Redesigning a nanobody against a STAS/SEC14 domain protein

The target is a STAS/SEC14 domain-containing protein from Erythrobacteraceae.

Target sequence: MGADMASLAPTFTVTRDDARREVHYALTGLFTIEAIDRFFEELRRVAGPFMEDRKGFRAIGDLRQYSVQPRDVAERMQMSQDISAKVGVTKMAIVYSSVLQMQQLRRVSNALDMGYFTEMAEALDWLRKD

Starting nanobody, numbered sequentially rather than by an antibody scheme: QVQLVESGGGLVQPGGSLRLSCVASGFTLSSNTIIVMGWFRQAPGKEREGLSRIIMFNPSFTSYSDSVKGRFTISRDNAKNTVYLQMNSLKPEDTAVYYCAREKNPTTADDEYDYWGQGTQVTVSS

Backbone model:
């Protein structure tokens, strides 16, 4: 486990931009299953109105401070990403800082337009193109 | 082999309640597996109508058609490998055969269902 326990503490935020129909989330640190499941509950709560109206929405995740995760957490995150198109996400941008994080999150999608960036501004510009 | 078996139908008076069960075999309901299940109904001479859907993740995601929202509730019990439809405030227009079904491709936007139960009759009449 890493040497700085405060920098590894799991945190998350989830917000919704109603005008743009975007969900913005950020994850930091090293997660347990319990912590990542709390993130999924908050994600469901915040994105709920968009999932209910079925009009489609876009998402952006800031994962620049998200550690390389244990296998069980990485697999649970992969499952969450796998259902993104089913729940109405049409386009998703991921902002990352390391190749190892990226490898845990990368997927090929045939129903969801995925983009991967190291800069938030590039990710937002891409997310908002039609 | 995947099978879905509905039960809990019957005759009930207007305003009454019923709980339908859909017991699954050949696969396991689990928070660690992405599964999408739905409830449908078909009355004589009408097209089949989608009523409710549950996406099995932690937490589960549920949705309802306008015709049943507020009256019907979809739920699950993983230990019994069962999905439920709680139907309250039943009306004569709810009379139909009710079906549960599983989505073919739970990780895409496609809502096609490829496994269906045989159905259970619900009759709402005085």
């Amino acid at each position: 486990m890493g040497a700085d326990m405060a920098s590894l503490a799991p945190t998350f935020t989830v917000t919704r931009d109603d005008a743009r129909r975007e969900v913005h989330y950020a994850l930091t640190g090293l997660f347990t299953i319990e912590a990542i499941d709390r993130f999924f509950e908050e994600l469901r709560r915040v994105a709920g109105p968009f999932m209910e109206d079925r009009k489609g929405f876009r998402a952006i995740g800031d994962l620049r401070q998200y550690s390389v995760q244990p296998r069980d957490v990485a697999e649970r995150m992969q499952m969450s990403q796998d259902i993104s198109a089913k729940v109405g996400v049409t386009k998703m941008a991921i902002v990352y800082s390391s190749v190892l994080q990226m490898q845990q999150l990368r997927r090929v999608s045939n129903a969801l337009d995925m983009g991967y960036f190291t800069e938030m501004a590039e990710a937002l510009d891409w997310l908002r193109k039609d | 082999q995947v099978q879905l078996v509905e039960s809990g139908g019957g005759l009930v008076q207007p305003g009454g309640s019923l709980r339908l069960s859909c017991v699954a075999s050949g696969f396991t309901l689990s928070s660690n597996t992405i599964i999408v299940m739905g409830w449908f109904r078909q009355a004589p001479g009408k097209e089949r109508e989608g009523l409710s859907r549950i996406i099995m993740f932690n937490p589960s995601f549920t949705s309802y058609s306008d015709s049943v929202k507020g009256r019907f509730t979809i739920s699950r019990d993983n230990a019994k490998n069962t999905v439920y439809l709680q139907m309250n405030s039943l009306k004569p227009e709810d009379t139909a055969v009710y079906y549960c079904a599983r989505e073919k491709n739970p990780t895409t936007a496609d809502d096609e269902y490829d496994y269906w139960g045989q159905g259970t009759q619900v009759t709402v009449s005085s």

All structures and binding outcomes here are computed, not measured.

1. The first mutant puts glycine in place of Thr108, a residue in the nanobody's CDR3 loop with a backbone hydrogen bond to target Lys86. What is the predicted effect on binding? Result: None. The bond survives, probably because it needs no side chain, and binder Arg53 adds one to the backbone of Lys86. The starting nanobody remains the working design.

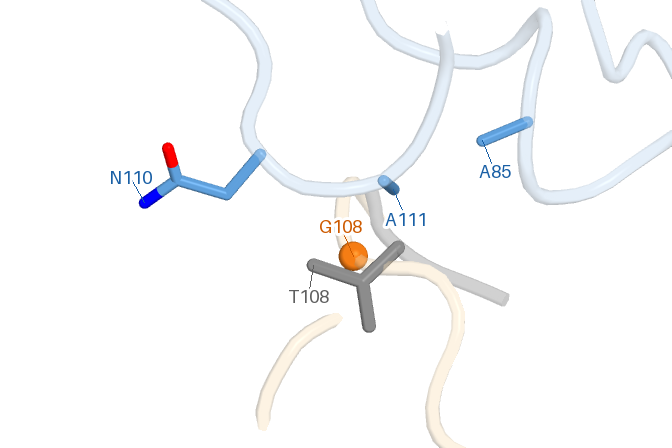
Glycine (orange) in place of Thr108 (gray), with target Ala85, Asn110 and Ala111 in blue. Throughout, dashed lines are the polar contacts of just the one model drawn; the text counts only contacts that most of the models share.

2. Next come isoleucine in place of Phe61, which rests against target Arg44 and Met51 from CDR2, and serine in place of Thr108, the backbone partner of target Lys86. How does the pair change modelled binding? Result: It boosts binding. Ile61 meets target Arg44 and Val87, while Ser108 keeps the backbone bond. The smaller, branched isoleucine may fit this patch better, though this mutant cannot divide the credit. Both substitutions enter the working design.

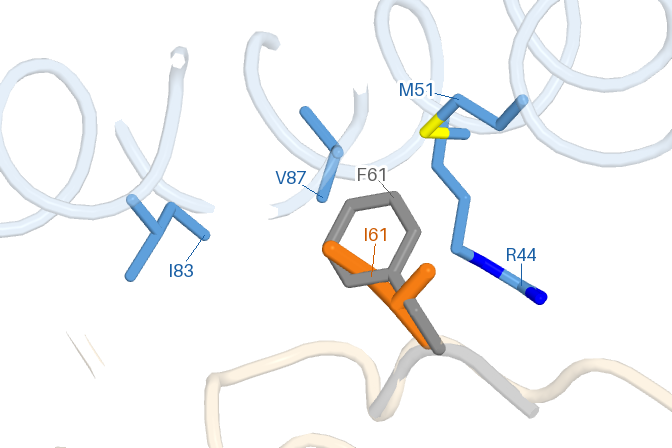
Isoleucine in place of Phe61, among target Arg44, Met51, Ile83 and Val87.

3. This mutant has proline in place of Ile55, which lies against target Lys86, and lysine in place of Asp111, which forms salt bridges with target Arg54 and Lys86. What is the expected impact? Result: Strongly negative, most likely. No reliable model of the complex emerges, so there are no contacts to read. Proline could distort CDR2, and lysine could repel the target's positive side chains. Neither is kept.

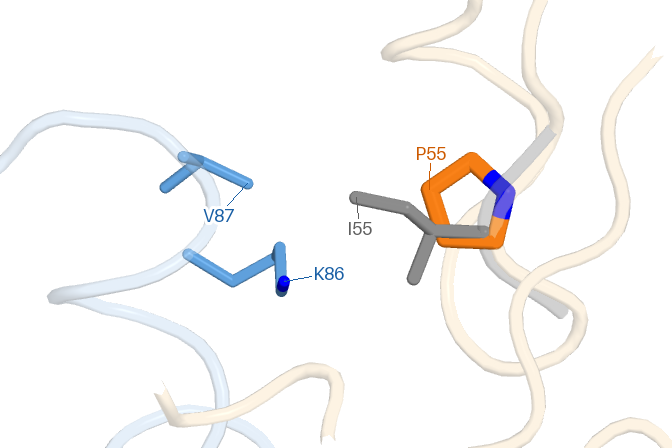
Proline in place of Ile55, overlaid on the earlier design's pose beside target Lys86 and Val87.

4. Binder Glu103 leans on target Lys86 and forms a salt bridge with it. Is aspartate in place of Glu103 predicted to improve on the working design? Result: Yes, an improvement. Asp103 gives up the packing but retains the bridge. Its shorter side chain may hold the same charge in position with less flexibility to lose on binding. The substitution is carried forward.

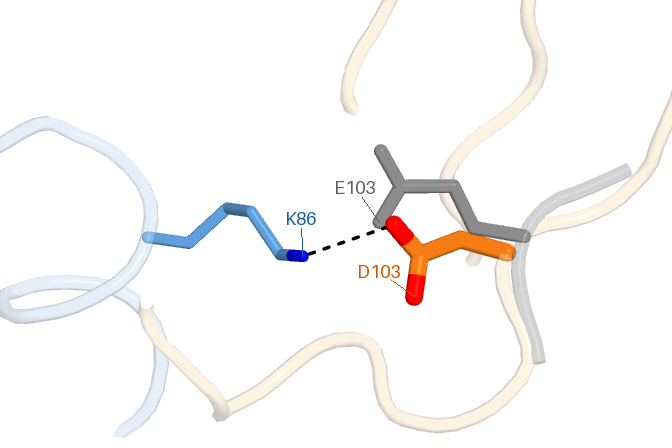
Aspartate in place of Glu103, next to target Lys86.

5. Phenylalanine returns in place of Ile61, which now sits against target Val87. What verdict describes the computed consequence? Result: Decline. The ring recovers target Arg44 and Met51 but leaves Val87, and a new salt bridge from binder Lys69 to target Glu52 does not make up the difference. This isolates position 61 and suggests that isoleucine's shape suits the site better. Ile61 stays.

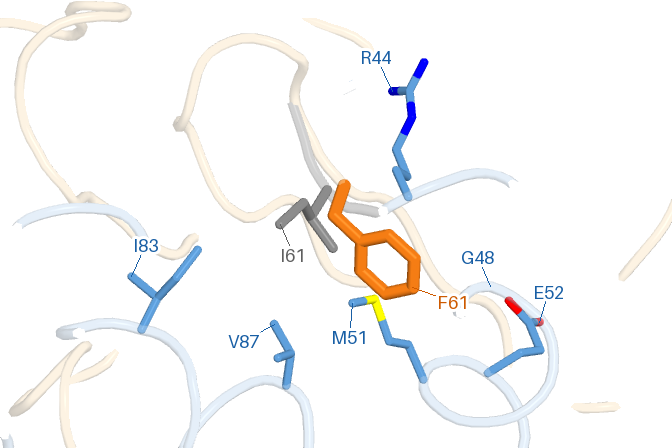
Phenylalanine in place of Ile61, with target Arg44, Met51, Glu52 and Val87.

6. Here glutamate stands in place of Arg53, and serine in place of Ala109. Arg53 lies near the like charges of target Arg54 and Lys86, touching the latter, while Ala109 contacts target Ala85. What happens to predicted binding? Result: It erodes sharply. Glu53 makes an appealing salt bridge with Lys86, but binder Ser108 loses its backbone bond to that lysine, and the new serine only grazes the target. The added acid may disturb the arrangement around Lys86, or the lost alanine contact may matter. Both substitutions are dropped.

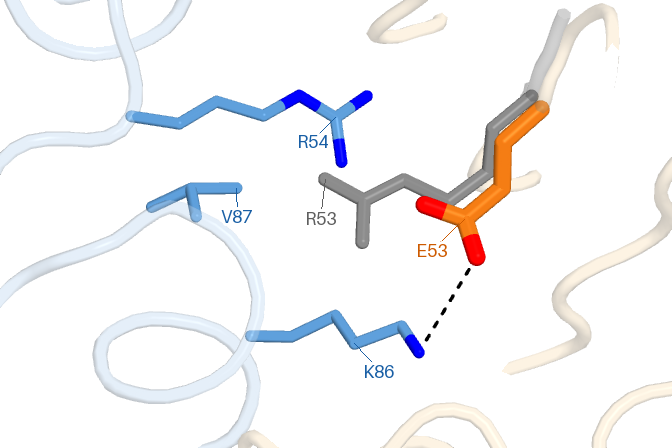
Glutamate in place of Arg53, near target Arg54, Lys86 and Val87.

7. Glutamine in place of Asp111 removes the charge that pairs with target Arg54 and Lys86. How does the modelled impact look? Result: Negative, most likely. Gln111 merely brushes Lys86, and the salt bridges vanish. A neutral amide is apparently a poor stand-in for an acid at this positive patch, so Asp111 remains.

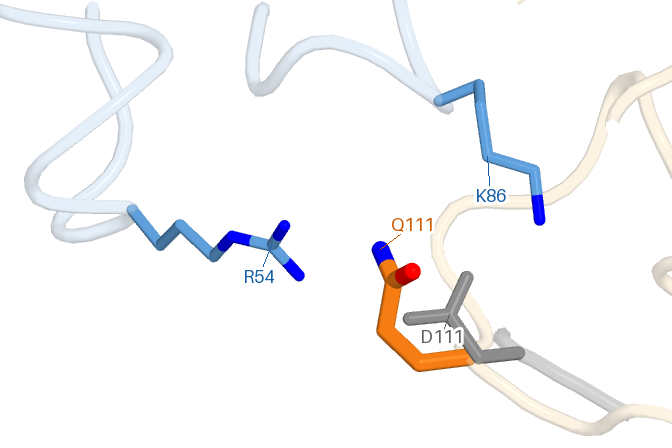
Glutamine in place of Asp111, with target Arg54 and Lys86.

8. Binder Ala109 nestles against target Ala85. Is threonine in place of Ala109 predicted to be an improvement? Result: No, a step backward. Threonine still contacts Ala85, but binder Arg53 stops resting on target Lys86. The branched side chain may nudge the surrounding loops, though the contacts give no clear explanation. The working design keeps alanine.

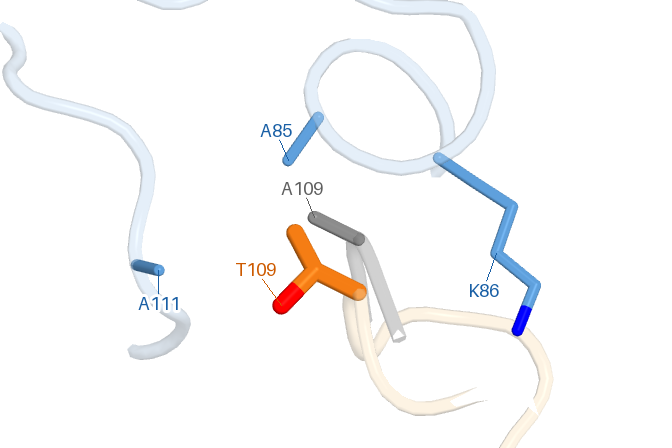
Threonine in place of Ala109, beside target Ala85, Lys86 and Ala111.

9. This mutant combines glycine in place of Pro59 with lysine in place of Thr107. Pro59 touches target Phe40, Glu41 and Arg44; Thr107 touches target Asp82 and has a backbone hydrogen bond to target Ser109. What is the predicted consequence? Result: Improvement. Lys107 loses that bond but adds a salt bridge to Asp82. Gly59 hardly reaches Arg44, yet binder Ile55 gains target Val87 and binder Ile61 gains target Met51. The charge pair plausibly helps, and glycine may let CDR2 settle differently. Both join the working design.

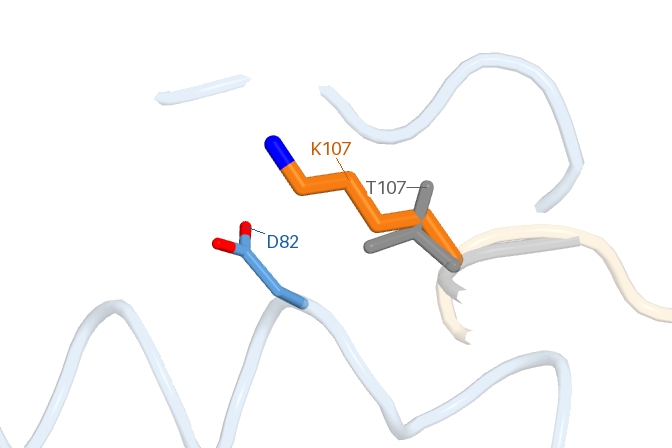
Lysine in place of Thr107, next to target Asp82.

10. Now serine goes in place of Thr62, which skims target Glu52, and tryptophan in place of Asp111, the charged partner of target Arg54 and Lys86. How does computed binding respond? Result: It erodes badly. Trp111 lies against Lys86 but cannot form salt bridges, and Ser62 has no stable contact. As with glutamine at 111, losing the acid is a likely cause, though serine may contribute. Neither is adopted.

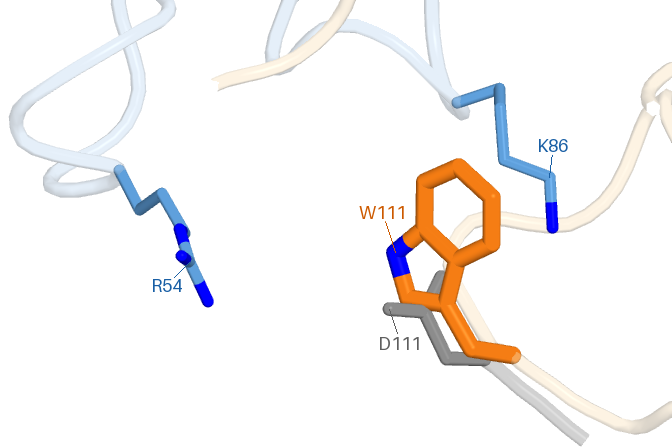
Tryptophan in place of Asp111, with target Arg54 and Lys86.

11. Methionine in place of Ile34, a CDR1 contact for target Met79 and Ile83, accompanies tryptophan in place of Ser108, which has a backbone bond to target Lys86. What impact is expected? Result: Very negative, most likely. Both positions keep their contacts, but binder Asn105 loses its own backbone bond to Lys86. A bulky tryptophan might reshape CDR3, although the more flexible methionine cannot be ruled out. The working design is unchanged.

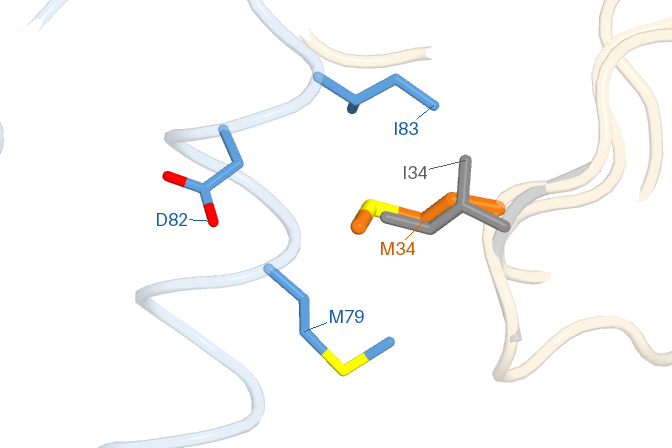
Methionine in place of Ile34, near target Met79, Asp82 and Ile83.

12. Glutamate appears again in place of Arg53, now with arginine in place of Lys107. Arg53 contacts target Arg54 and hydrogen-bonds to the backbone of target Lys86; Lys107 pairs with target Asp82. Is this mutant predicted to beat the working design? Result: No, a large step backward. Arg107 bridges target Glu75 and Asp82 and touches Met79, but Glu53 finds no lasting partner, and binder Asn105 lets go of Lys86. Both mutants carrying Glu53 fare poorly, which casts suspicion on it without isolating it. The pair is set aside.

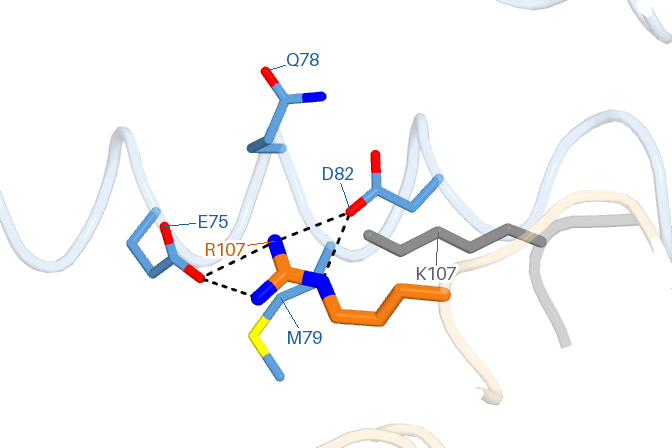
Arginine in place of Lys107, with target Glu75, Gln78, Met79 and Asp82.

13. This mutant carries histidine in place of Asn32, which lightly touches target Arg76 and Met79, and tyrosine in place of Arg53, which engages target Arg54 and the Lys86 backbone. Briefly, what is the modelled consequence? Result: Steep decline. Tyr53 hydrogen-bonds to Arg54 but not to Lys86, His32 only brushes Met79, and binder Phe57 loses target Phe40 and Ser80. Arg53 may help seat CDR2 despite its positive neighbours. Neither substitution is kept.

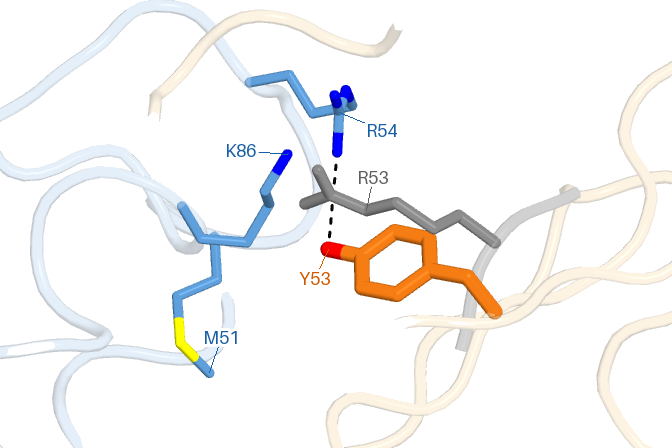
Tyrosine in place of Arg53, near target Met51, Arg54 and Lys86.

14. Glutamate in place of Asp103 and threonine in place of Lys107 restore starting residues at the salt bridges to target Lys86 and Asp82, respectively. What does that do to predicted binding? Result: It weakens binding greatly. Glu103 keeps its bridge, while Thr107 touches Asp82 without one. Binder Asn105 and Ala109 also lose their holds on target Lys86 and Ala85. The longer acid and the missing charge may together loosen CDR3, and the working design stands.

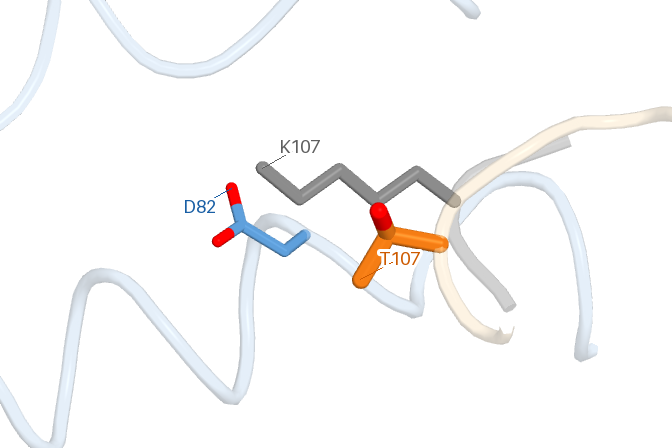
Threonine in place of Lys107, beside target Asp82.

15. Leucine goes in place of Phe57, whose ring lies among target Phe40, Met79, Ser80 and Ile83, and serine in place of Gly59, which just reaches target Arg44. What is the computed impact? Result: Negative, most likely. Ser59 gains a hydrogen bond to Arg44, but Leu57 holds only Met79. Leucine is probably too small to cover this largely hydrophobic patch, and serine might also restrict the loop. Phe57 and Gly59 stay.

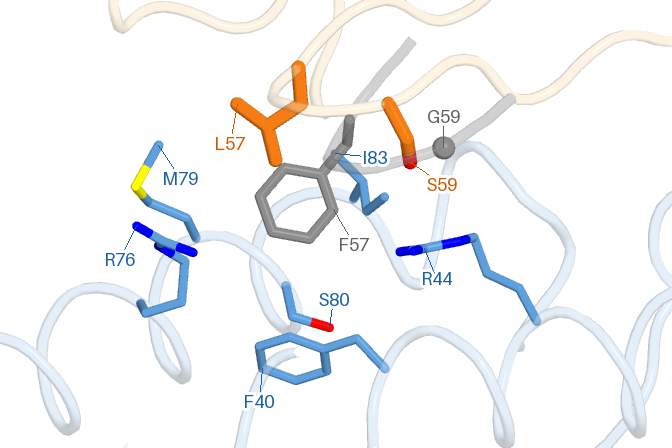
Leucine in place of Phe57 and serine in place of Gly59, with target Phe40, Arg44, Met79, Ser80 and Ile83.

16. Tyrosine in place of Asn58, which hydrogen-bonds to target Asp37 and Arg44, comes with histidine in place of Thr62, a faint contact for target Glu52. Is an improvement predicted? Result: No, roughly equal. Tyr58 bonds to target Asp37 and Arg76, has a backbone bond to Arg44, and lies against Phe40 and Glu41, while His62 stays peripheral. Binder Arg53 and Ile55 lose contacts around target Lys86, however, which may cancel the gain. The working design does not change.

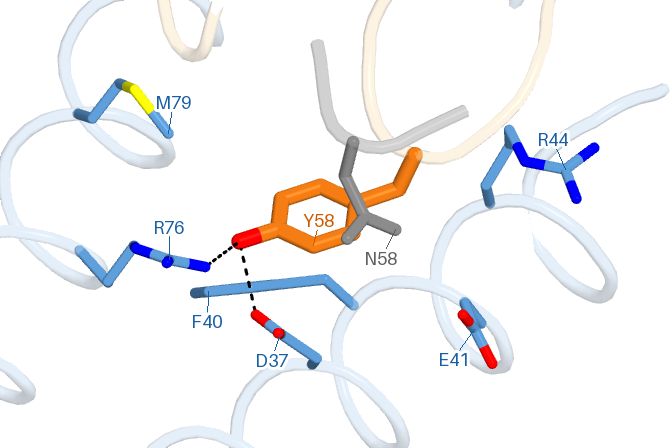
Tyrosine in place of Asn58, among target Asp37, Phe40, Glu41, Arg44 and Arg76.

17. Alanine in place of Thr62 trims a side chain that scarcely meets target Glu52. Which word sums up the predicted effect? Result: Decline. Ala62 makes no consistent contact, and binder Val36 and Ile55 come away from target Lys86. Threonine's slight direct contact hardly explains this, so it may instead support the shape of CDR2. Thr62 is retained.

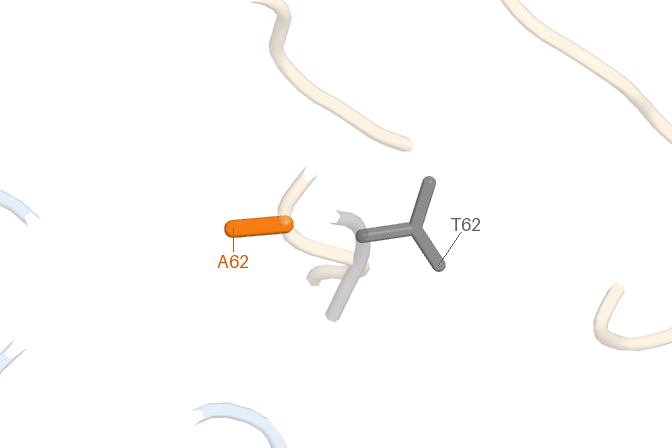
Alanine in place of Thr62, with no target residue close enough to draw.

18. Threonine in place of Lys107, this time alone, alters the residue that forms a salt bridge with target Asp82. How does modelled binding change? Result: It erodes. Thr107 touches Asp82 without pairing charges, and binder Phe57 slips off target Phe40 and Ser80. Lysine therefore appears useful in its own right, probably through its charge, and it stays. The drop is milder than when Glu103 also returns, consistent with a separate benefit from Asp103.

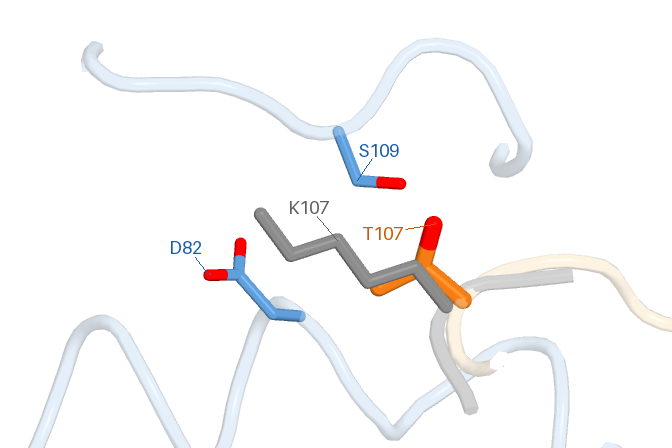
Threonine in place of Lys107, with target Asp82 and Ser109.

The best design overall is mutant 9, predicted to bind far better than the start and with a confidently modelled interface. It carries glycine in place of Pro59, isoleucine in place of Phe61, aspartate in place of Glu103, lysine in place of Thr107 and serine in place of Thr108.

Final sequence: QVQLVESGGGLVQPGGSLRLSCVASGFTLSSNTIIVMGWFRQAPGKEREGLSRIIMFNGSITSYSDSVKGRFTISRDNAKNTVYLQMNSLKPEDTAVYYCARDKNPKSADDEYDYWGQGTQVTVSS

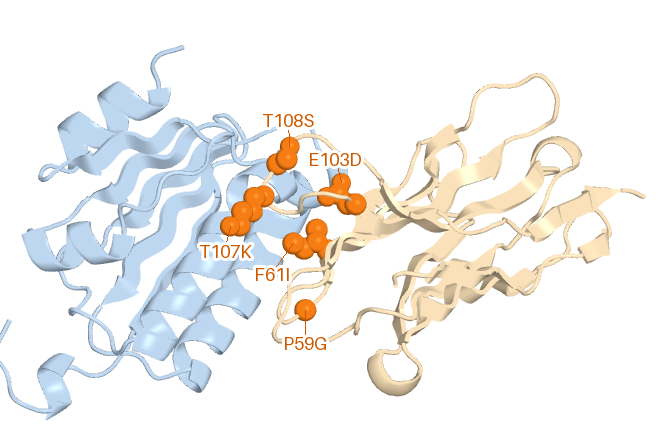
The final complex, with the target pale blue, the binder pale orange and the side chains that differ from the start as orange spheres.

What does this target want from a binder? The predictions favor surrounding target Lys86 with a short acid at binder position 103, an acid at 111 that also reaches target Arg54, and backbone hydrogen bonds at binder positions 105, 108 and 110. They also favor lysine at 107, opposite target Asp82.

Along the target's helices, they favor isoleucine over phenylalanine at binder position 61, against target Arg44, Met51 and Val87. An aromatic ring at 57 probably suits target Phe40, Met79 and Ile83, with binder Ile34 alongside. Alanine is preferred to threonine at binder position 109, and the reverse holds at 62.

The predictions argue against removing the charge of binder Asp111. Less certainly, because these substitutions never appear alone, they disfavor replacing binder Arg53, putting proline at 55 or adding bulk at 108. A new salt bridge or hydrogen bond is no guarantee of better predicted binding, especially when contacts around target Lys86 are lost along the way.